Researcher: A methionine sits among charged side chains on the helical face of our target, an archaeal DUF2267 domain-containing protein. The binder is a nanobody, numbered sequentially rather than by an antibody scheme.

The target sequence is: MVSYTEKQVAMVSAVSEVLRLRKTMGAMTPEEMMRDLTKFLRYTDKEELKVLMVAAASKALSLITKTPGLRDKEVMGMIVQEMPDMISDVEANLR

The starting nanobody is: DVQLQASGGGSVQAGGSLRLSCVASQNINRFYLLGWYRQVPGSQRERVALILVDEIEYAGSVEGRFTISRDNAKNSIYLQMNNLKPEDSAVYYCRAVNVSSYWGQGTQVTVSS

In silico complex, binder last:
Amino acid sequence: MVSYTEKQVAMVSAVSEVLRLRKTMGAMTPEEMMRDLTKFLRYTDKEELKVLMVAAASKALSLITKTPGLRDKEVMGMIVQEMPDMISDVEANLR
Amino acid sequence: DVQLQASGGGSVQAGGSLRLSCVASQNINRFYLLGWYRQVPGSQRERVALILVDEIEYAGSVEGRFTISRDNAKNSIYLQMNNLKPEDSAVYYCRAVNVSSYWGQGTQVTVSS
């Protein structure tokens, strides 16, 4: 069983990696950012966490692409606020 | 909204082969996780095969027998299933994930002894 806290930590970690890449790598494509994320996904064997990390990173990437002026804290805050809904969406149809 | 249409299921004798297809209503380049899952009545869906950006992962029970692939031009993902066994019988669902998770409607695979 994956705890809610484990889900939150994994999602925050994935978003943090996207934000780190934005700061340290100039003109990375979305594919390049997500490829780097796959290295991060290898730290867990839990598929449920991998799916959540992909969803969270995809959301962060979408936010920074659509609104480049958003600061790291703003992106993270928006994702944390949406996290319960994101988890619910990813877990739908597993019952 | 993304729609996924799975097809290619059917009945086959043990040792046989089937190829599943899943067509997306949008470019599959938008999805960083694509996959096939399967479900028998009374159980949760289980992972069969995933494409994680450029990496492919298989459930141990199907490795060496099943091959997942994608064709971006056709907005499709595939599952080639060889040397099928009765325990492979299930409804197979394709999945695509970006910000949200989307599922196909499923296609039945039945493998008889």

Modeller: That methionine is the target's M34. Every structure and outcome here is computed, not measured. Each mutant is compared with the template, meaning the best design so far. The starting nanobody has no reliably predicted position on the target.

Researcher: What does E55L/V99W do, in the binder's CDR2 and CDR3?

Modeller: Predicted affinity is about the same. Both side chains become more hydrophobic, but the model still cannot place the nanobody with confidence, so there are no contacts to interpret. The template stays.

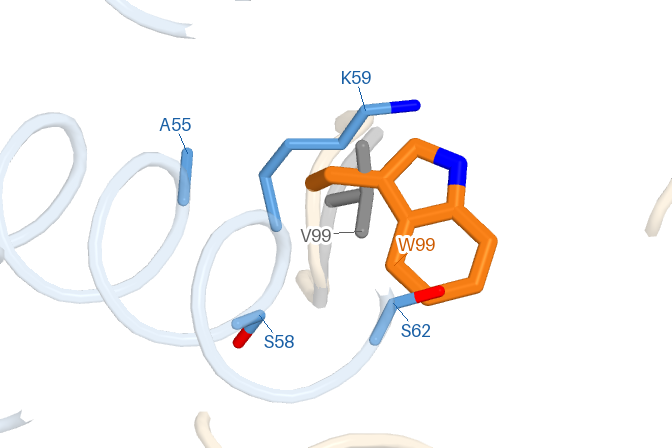
V99W is shown near target A55, S58, K59 and S62, with the old side chain gray, the new one orange and target residues blue. In every panel, a dashed line is a polar contact in that particular model; some don't hold up in repeat predictions, and the text doesn't count them.

Researcher: And L52I, in CDR2?

Modeller: L52I is expected to be a stronger binder and becomes the template. A credible complex now emerges, with I52 resting against target K50. Isoleucine branches closer to the backbone than leucine, which may suit the space beside the lysine's hydrocarbon stem.

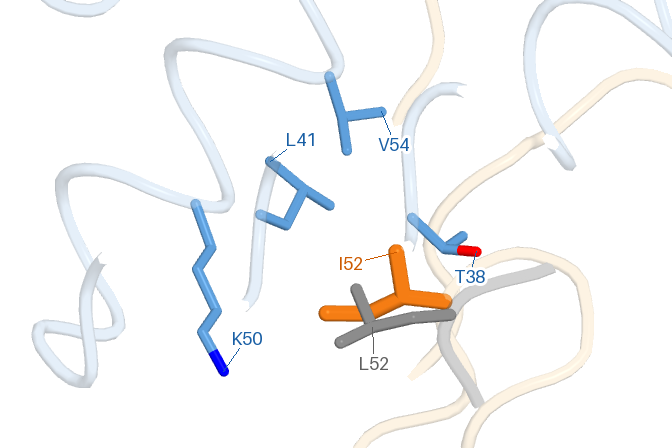
L52I is shown with target T38, L41, K50 and V54.

Researcher: What about Y32E/R95G, in CDR1 and CDR3?

Modeller: The pair is predicted to be severely damaging, and the binding mode becomes uncertain. In the template, Y32 lies against target M34 and S58, while the binder's R95 forms a salt bridge with target E47 and a hydrogen bond to the backbone of target V90. Both side chains are replaced at once, so neither can be singled out.

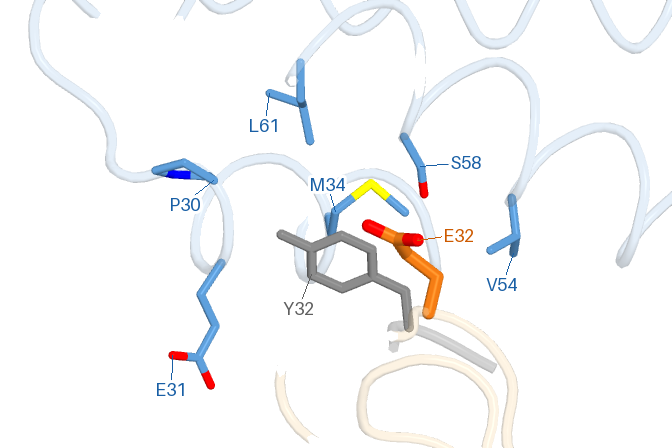
Y32E is laid onto the earlier design's pose, beside target M34, V54 and S58.

Researcher: How does V53I/S101T fare, in CDR2 and CDR3?

Modeller: Predicted affinity is lower. I53 touches target M34, R35 and T38, just as valine does. T101 keeps the backbone hydrogen bond to target D89 and adds packing against D89 and V90. These contacts do not explain the decline, and either mutation could be responsible.

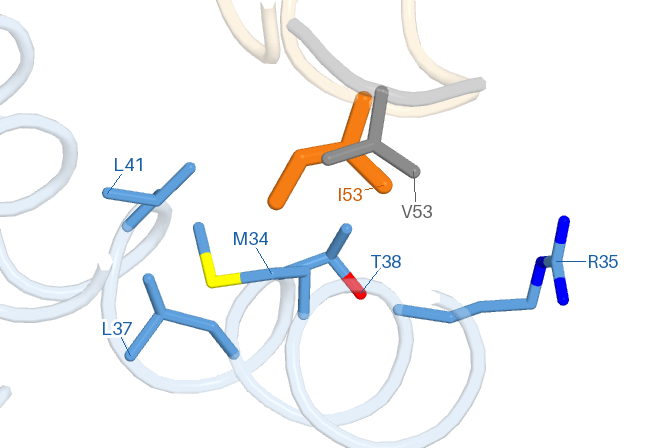
V53I is shown with target M34, R35 and T38.

Researcher: What happens with I52F?

Modeller: It is expected to be a much weaker binder. The template's I52 leans on target K50, but with phenylalanine no dependable complex appears. Since leucine also gives none, shape probably matters more here than hydrophobicity alone.

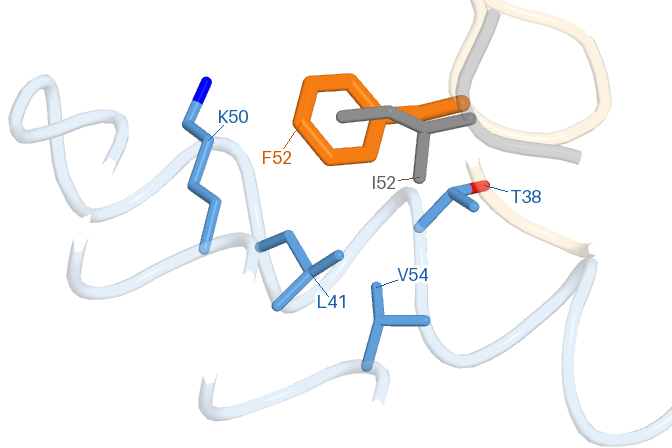
I52F is shown with target T38, L41, K50 and V54.

Researcher: And L33V, in CDR1?

Modeller: Predicted affinity is far lower. The binder's L33 covers a small hydrophobic patch, target V51 and V54, and the mutant cannot be placed reliably. Valine is nonpolar too, but may be too short to reach the patch.

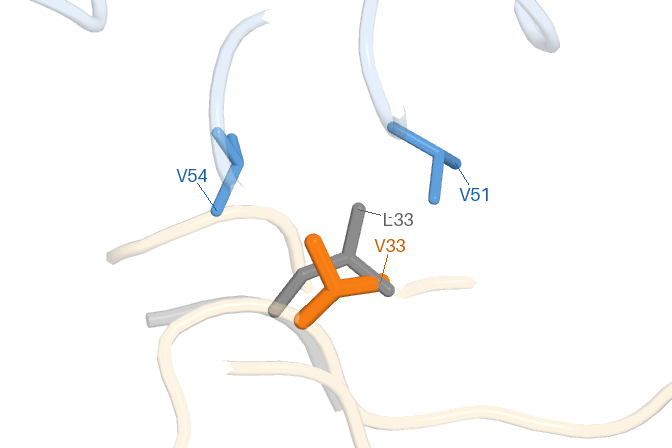
L33V is shown with target V51 and V54.

Researcher: What does E55N do?

Modeller: It is predicted to be very damaging. The binder's E55 lies along target T38 and forms a salt bridge with target R42. Asparagine is shorter and neutral, so losing that ion pair may be why the model no longer settles on a complex.

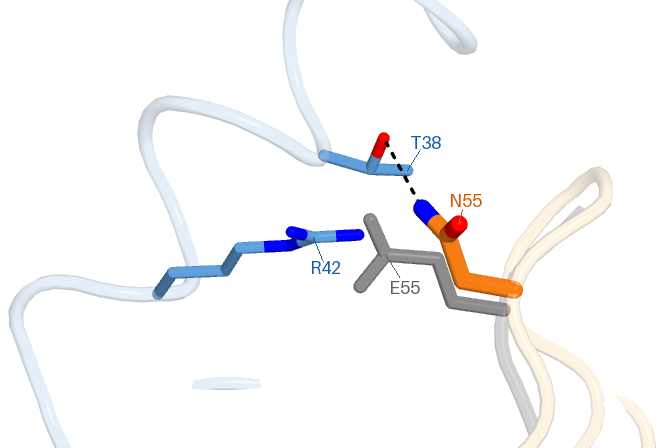
E55N is shown with target T38 and R42.

Researcher: How about D54F, also in CDR2?

Modeller: This mutant is expected to be a weaker binder. The binder's D54 forms a salt bridge with target R35, whereas F54 lies against target E31 and R35. A nonpolar ring seems a poor exchange for a complementary charge in such polar surroundings.

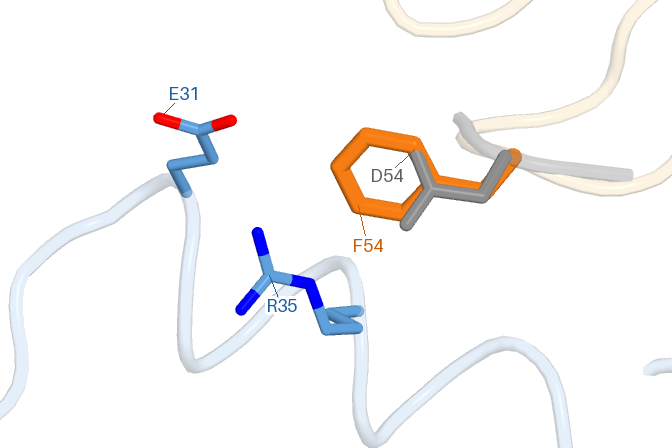
D54F is shown with target E31 and R35.

Researcher: What is the prediction for L33D/S100N, in CDR1 and CDR3?

Modeller: Much lower affinity is predicted, with no trustworthy placement. The template's S100 only grazes target D89, while L33 covers target V51 and V54. Putting a carboxylate against those valines is the likelier problem, though the mutations are not separated.

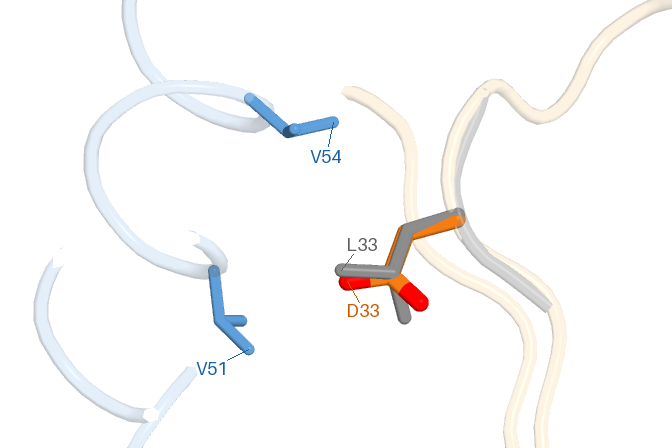
L33D is laid onto the earlier design's pose, beside target V51 and V54.

Researcher: And R95W in the binder?

Modeller: R95W is predicted to be highly damaging, and the docking becomes unreliable. The arginine links target E47 with the backbone of target V90. Tryptophan has neither its charge nor its flexible reach, so a rigid ring probably fits this polar spot badly.

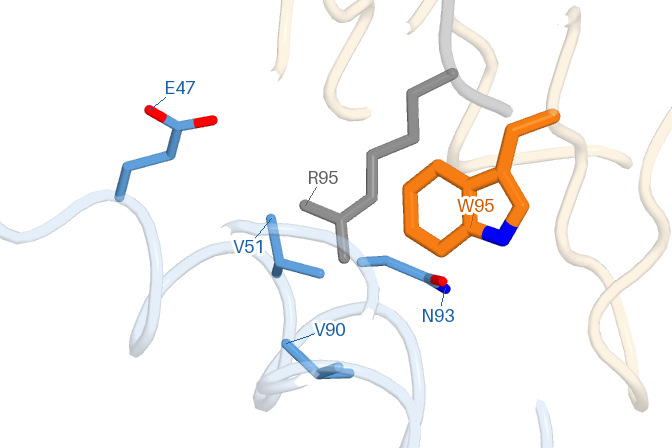
Binder R95W is shown with target E47, V51, V90 and N93.

Researcher: What about L33G?

Modeller: It is expected to be a far weaker binder, with no well-defined complex. Glycine leaves no side chain to cover target V51 and V54. Together with the valine result, this suggests that the patch needs leucine's reach.

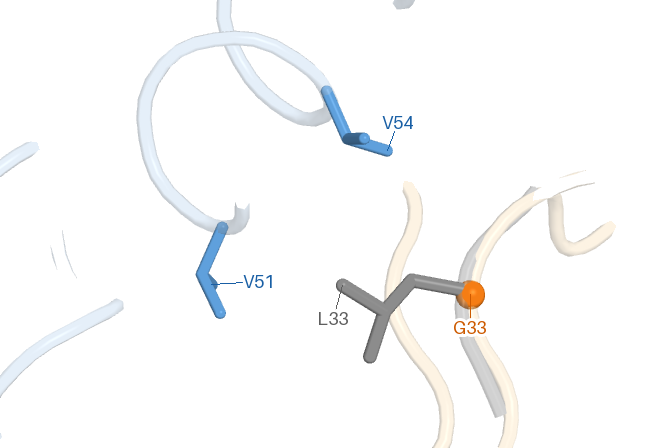
L33G is laid onto the earlier design's pose, beside target V51 and V54.

Researcher: How does Y32R compare?

Modeller: It is predicted to be tolerated, with about the same affinity, so the template stays. Tyrosine touches target M34 and S58, and arginine touches M34 and V54. Its long stem can apparently stand in for the ring against the methionine.

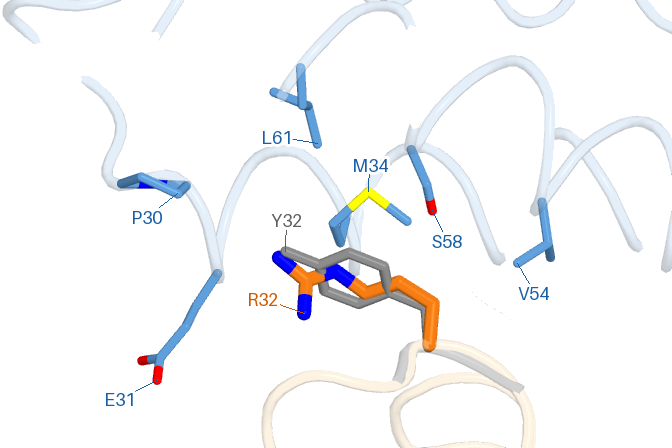
Y32R is shown with target M34, V54 and S58.

Researcher: And Y32W/S100R?

Modeller: The pair is predicted to be advantageous and becomes the template, keeping L52I. W32 retains tyrosine's contacts with target M34 and S58 and extends to P30, E31 and L61. R100 forms a salt bridge with target D89, which serine hardly reaches. Elsewhere, the binder's R45 gains a backbone-to-backbone hydrogen bond with target L94, and the binder's V99 backbone bonds to target S58, while I52 loses touch with target K50. Broader packing and the new ion pair could both help, but the credit cannot be divided.

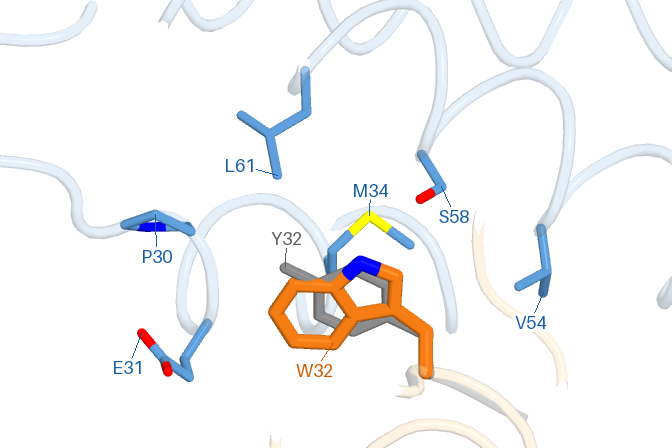
Y32W is shown with target P30, E31, M34, S58 and L61.

Researcher: What does L50V do, in CDR2?

Modeller: Predicted affinity is lower. Both leucine and valine only brush target E47. However, the binder's R45 loses its backbone bond with target L94, and the binder's R95 loses its salt bridge with target E47. The smaller side chain may let the surrounding interface shift without adding anything in return.

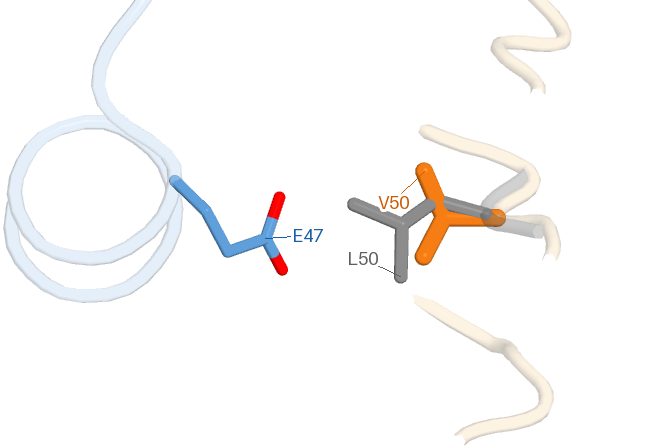
L50V is shown with target E47.

Researcher: And V53L?

Modeller: It is expected to be a much weaker binder, and its position on the target is unresolved. The binder's V53 nestles among target M34, R35 and T38. Leucine is longer and branches differently, so it may crowd that space.

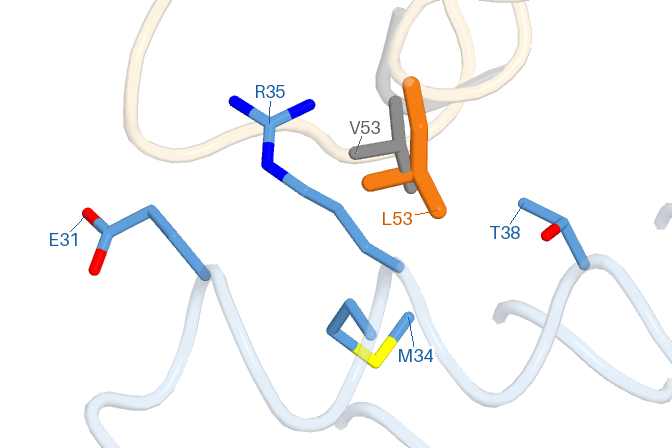
V53L is shown with target E31, M34, R35 and T38.

Researcher: How does W32D/V53S turn out?

Modeller: It is predicted to be severely damaging, leaving no convincing complex. The template's W32 spans target P30, E31, M34, S58 and L61, and V53 meets M34, R35 and T38. Small polar replacements would uncover the methionine, and aspartate may repel E31, but their separate effects are unknown.

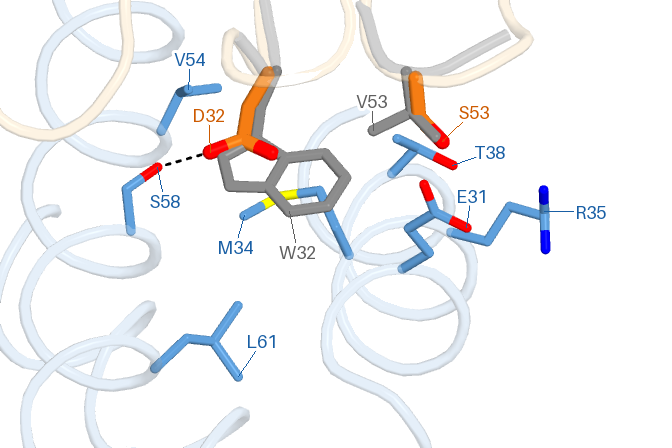
W32D/V53S is shown with target E31, M34, R35, T38, S58 and L61.

Researcher: What about L33P/E55D?

Modeller: Predicted affinity falls sharply, and the model cannot position the mutant with confidence. In this template, L33 covers target V51 and V54, and E55 hydrogen-bonds to target T38. Proline may distort CDR1, and aspartate keeps the charge but shortens the reach. Either or both could matter.

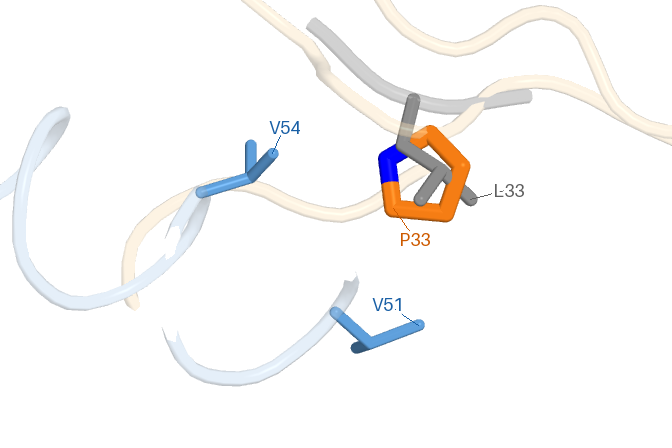
L33P is shown with target V51 and V54.

Researcher: And L50F?

Modeller: L50F is expected to be a much stronger binder and becomes the template. Where leucine just skims target E47, F50 presses against E47 and V51, probably filling space that leucine and valine leave open. The binder's Y37 gives up its hydrogen bond and packing with E47 and meets target L94 instead. The binder's Q44 gains contact with target R95, and I52 returns to target K50. The salt bridge from the binder's R95 to E47 disappears, so that bridge is apparently dispensable here.

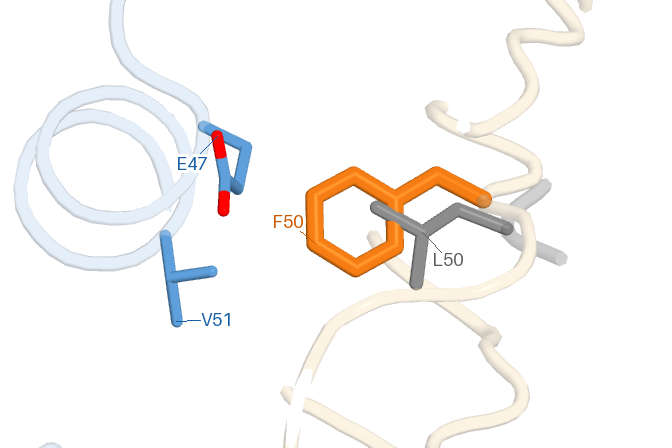
L50F is shown with target E47 and V51.

Researcher: Which design is best overall?

Modeller: The one carrying Y32W/L50F/L52I/S100R. It has a confidently modelled interface and is expected to be a far stronger binder than the starting nanobody.

Its sequence is: DVQLQASGGGSVQAGGSLRLSCVASQNINRFWLLGWYRQVPGSQRERVAFIIVDEIEYAGSVEGRFTISRDNAKNSIYLQMNNLKPEDSAVYYCRAVNVRSYWGQGTQVTVSS

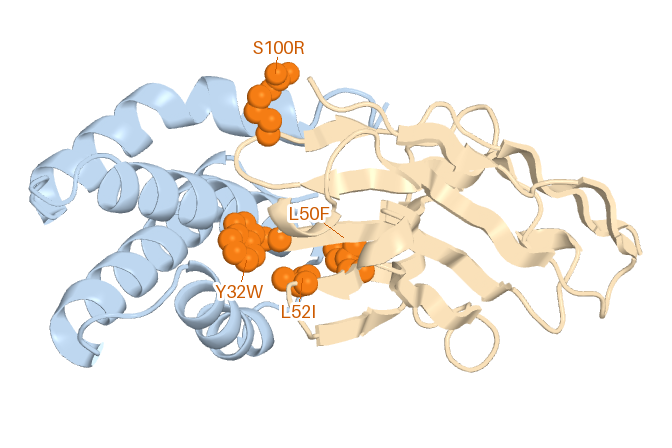
The whole final complex is shown with the target pale blue, the binder pale orange and the side chains that differ from the start as orange spheres.

Researcher: So what does this target want from a binder?

Modeller: The predictions favor a closely fitted nonpolar centre. On the binder, that means L33 over target V51 and V54, F50 against target E47 and V51, I52 against target L41 and K50, and a compact V53 among target M34, R35 and T38. Binder position 32 appears to suit a large side chain over target M34, with tryptophan in the best design.

Around that centre, they favor complementary charges. The binder's D54, E55 and E57 pair with target R35, R42 and K50 respectively, and its R100 pairs with target D89, although E57 and R100 are never varied alone. The binder's R95 is best kept for its reach to the backbone of target V90. Framework residues Y37, Q39, Q44, R45 and W103 also hold the target's tail, from A92 to R95, though no mutant tests them.

The predictions argue against shrinking binder positions 33 or 50, putting leucine or phenylalanine at 52, lengthening 53 to leucine, removing the charge at 54 or 55, and placing tryptophan at 95. Extra bulk is favored only where there seems to be room for it.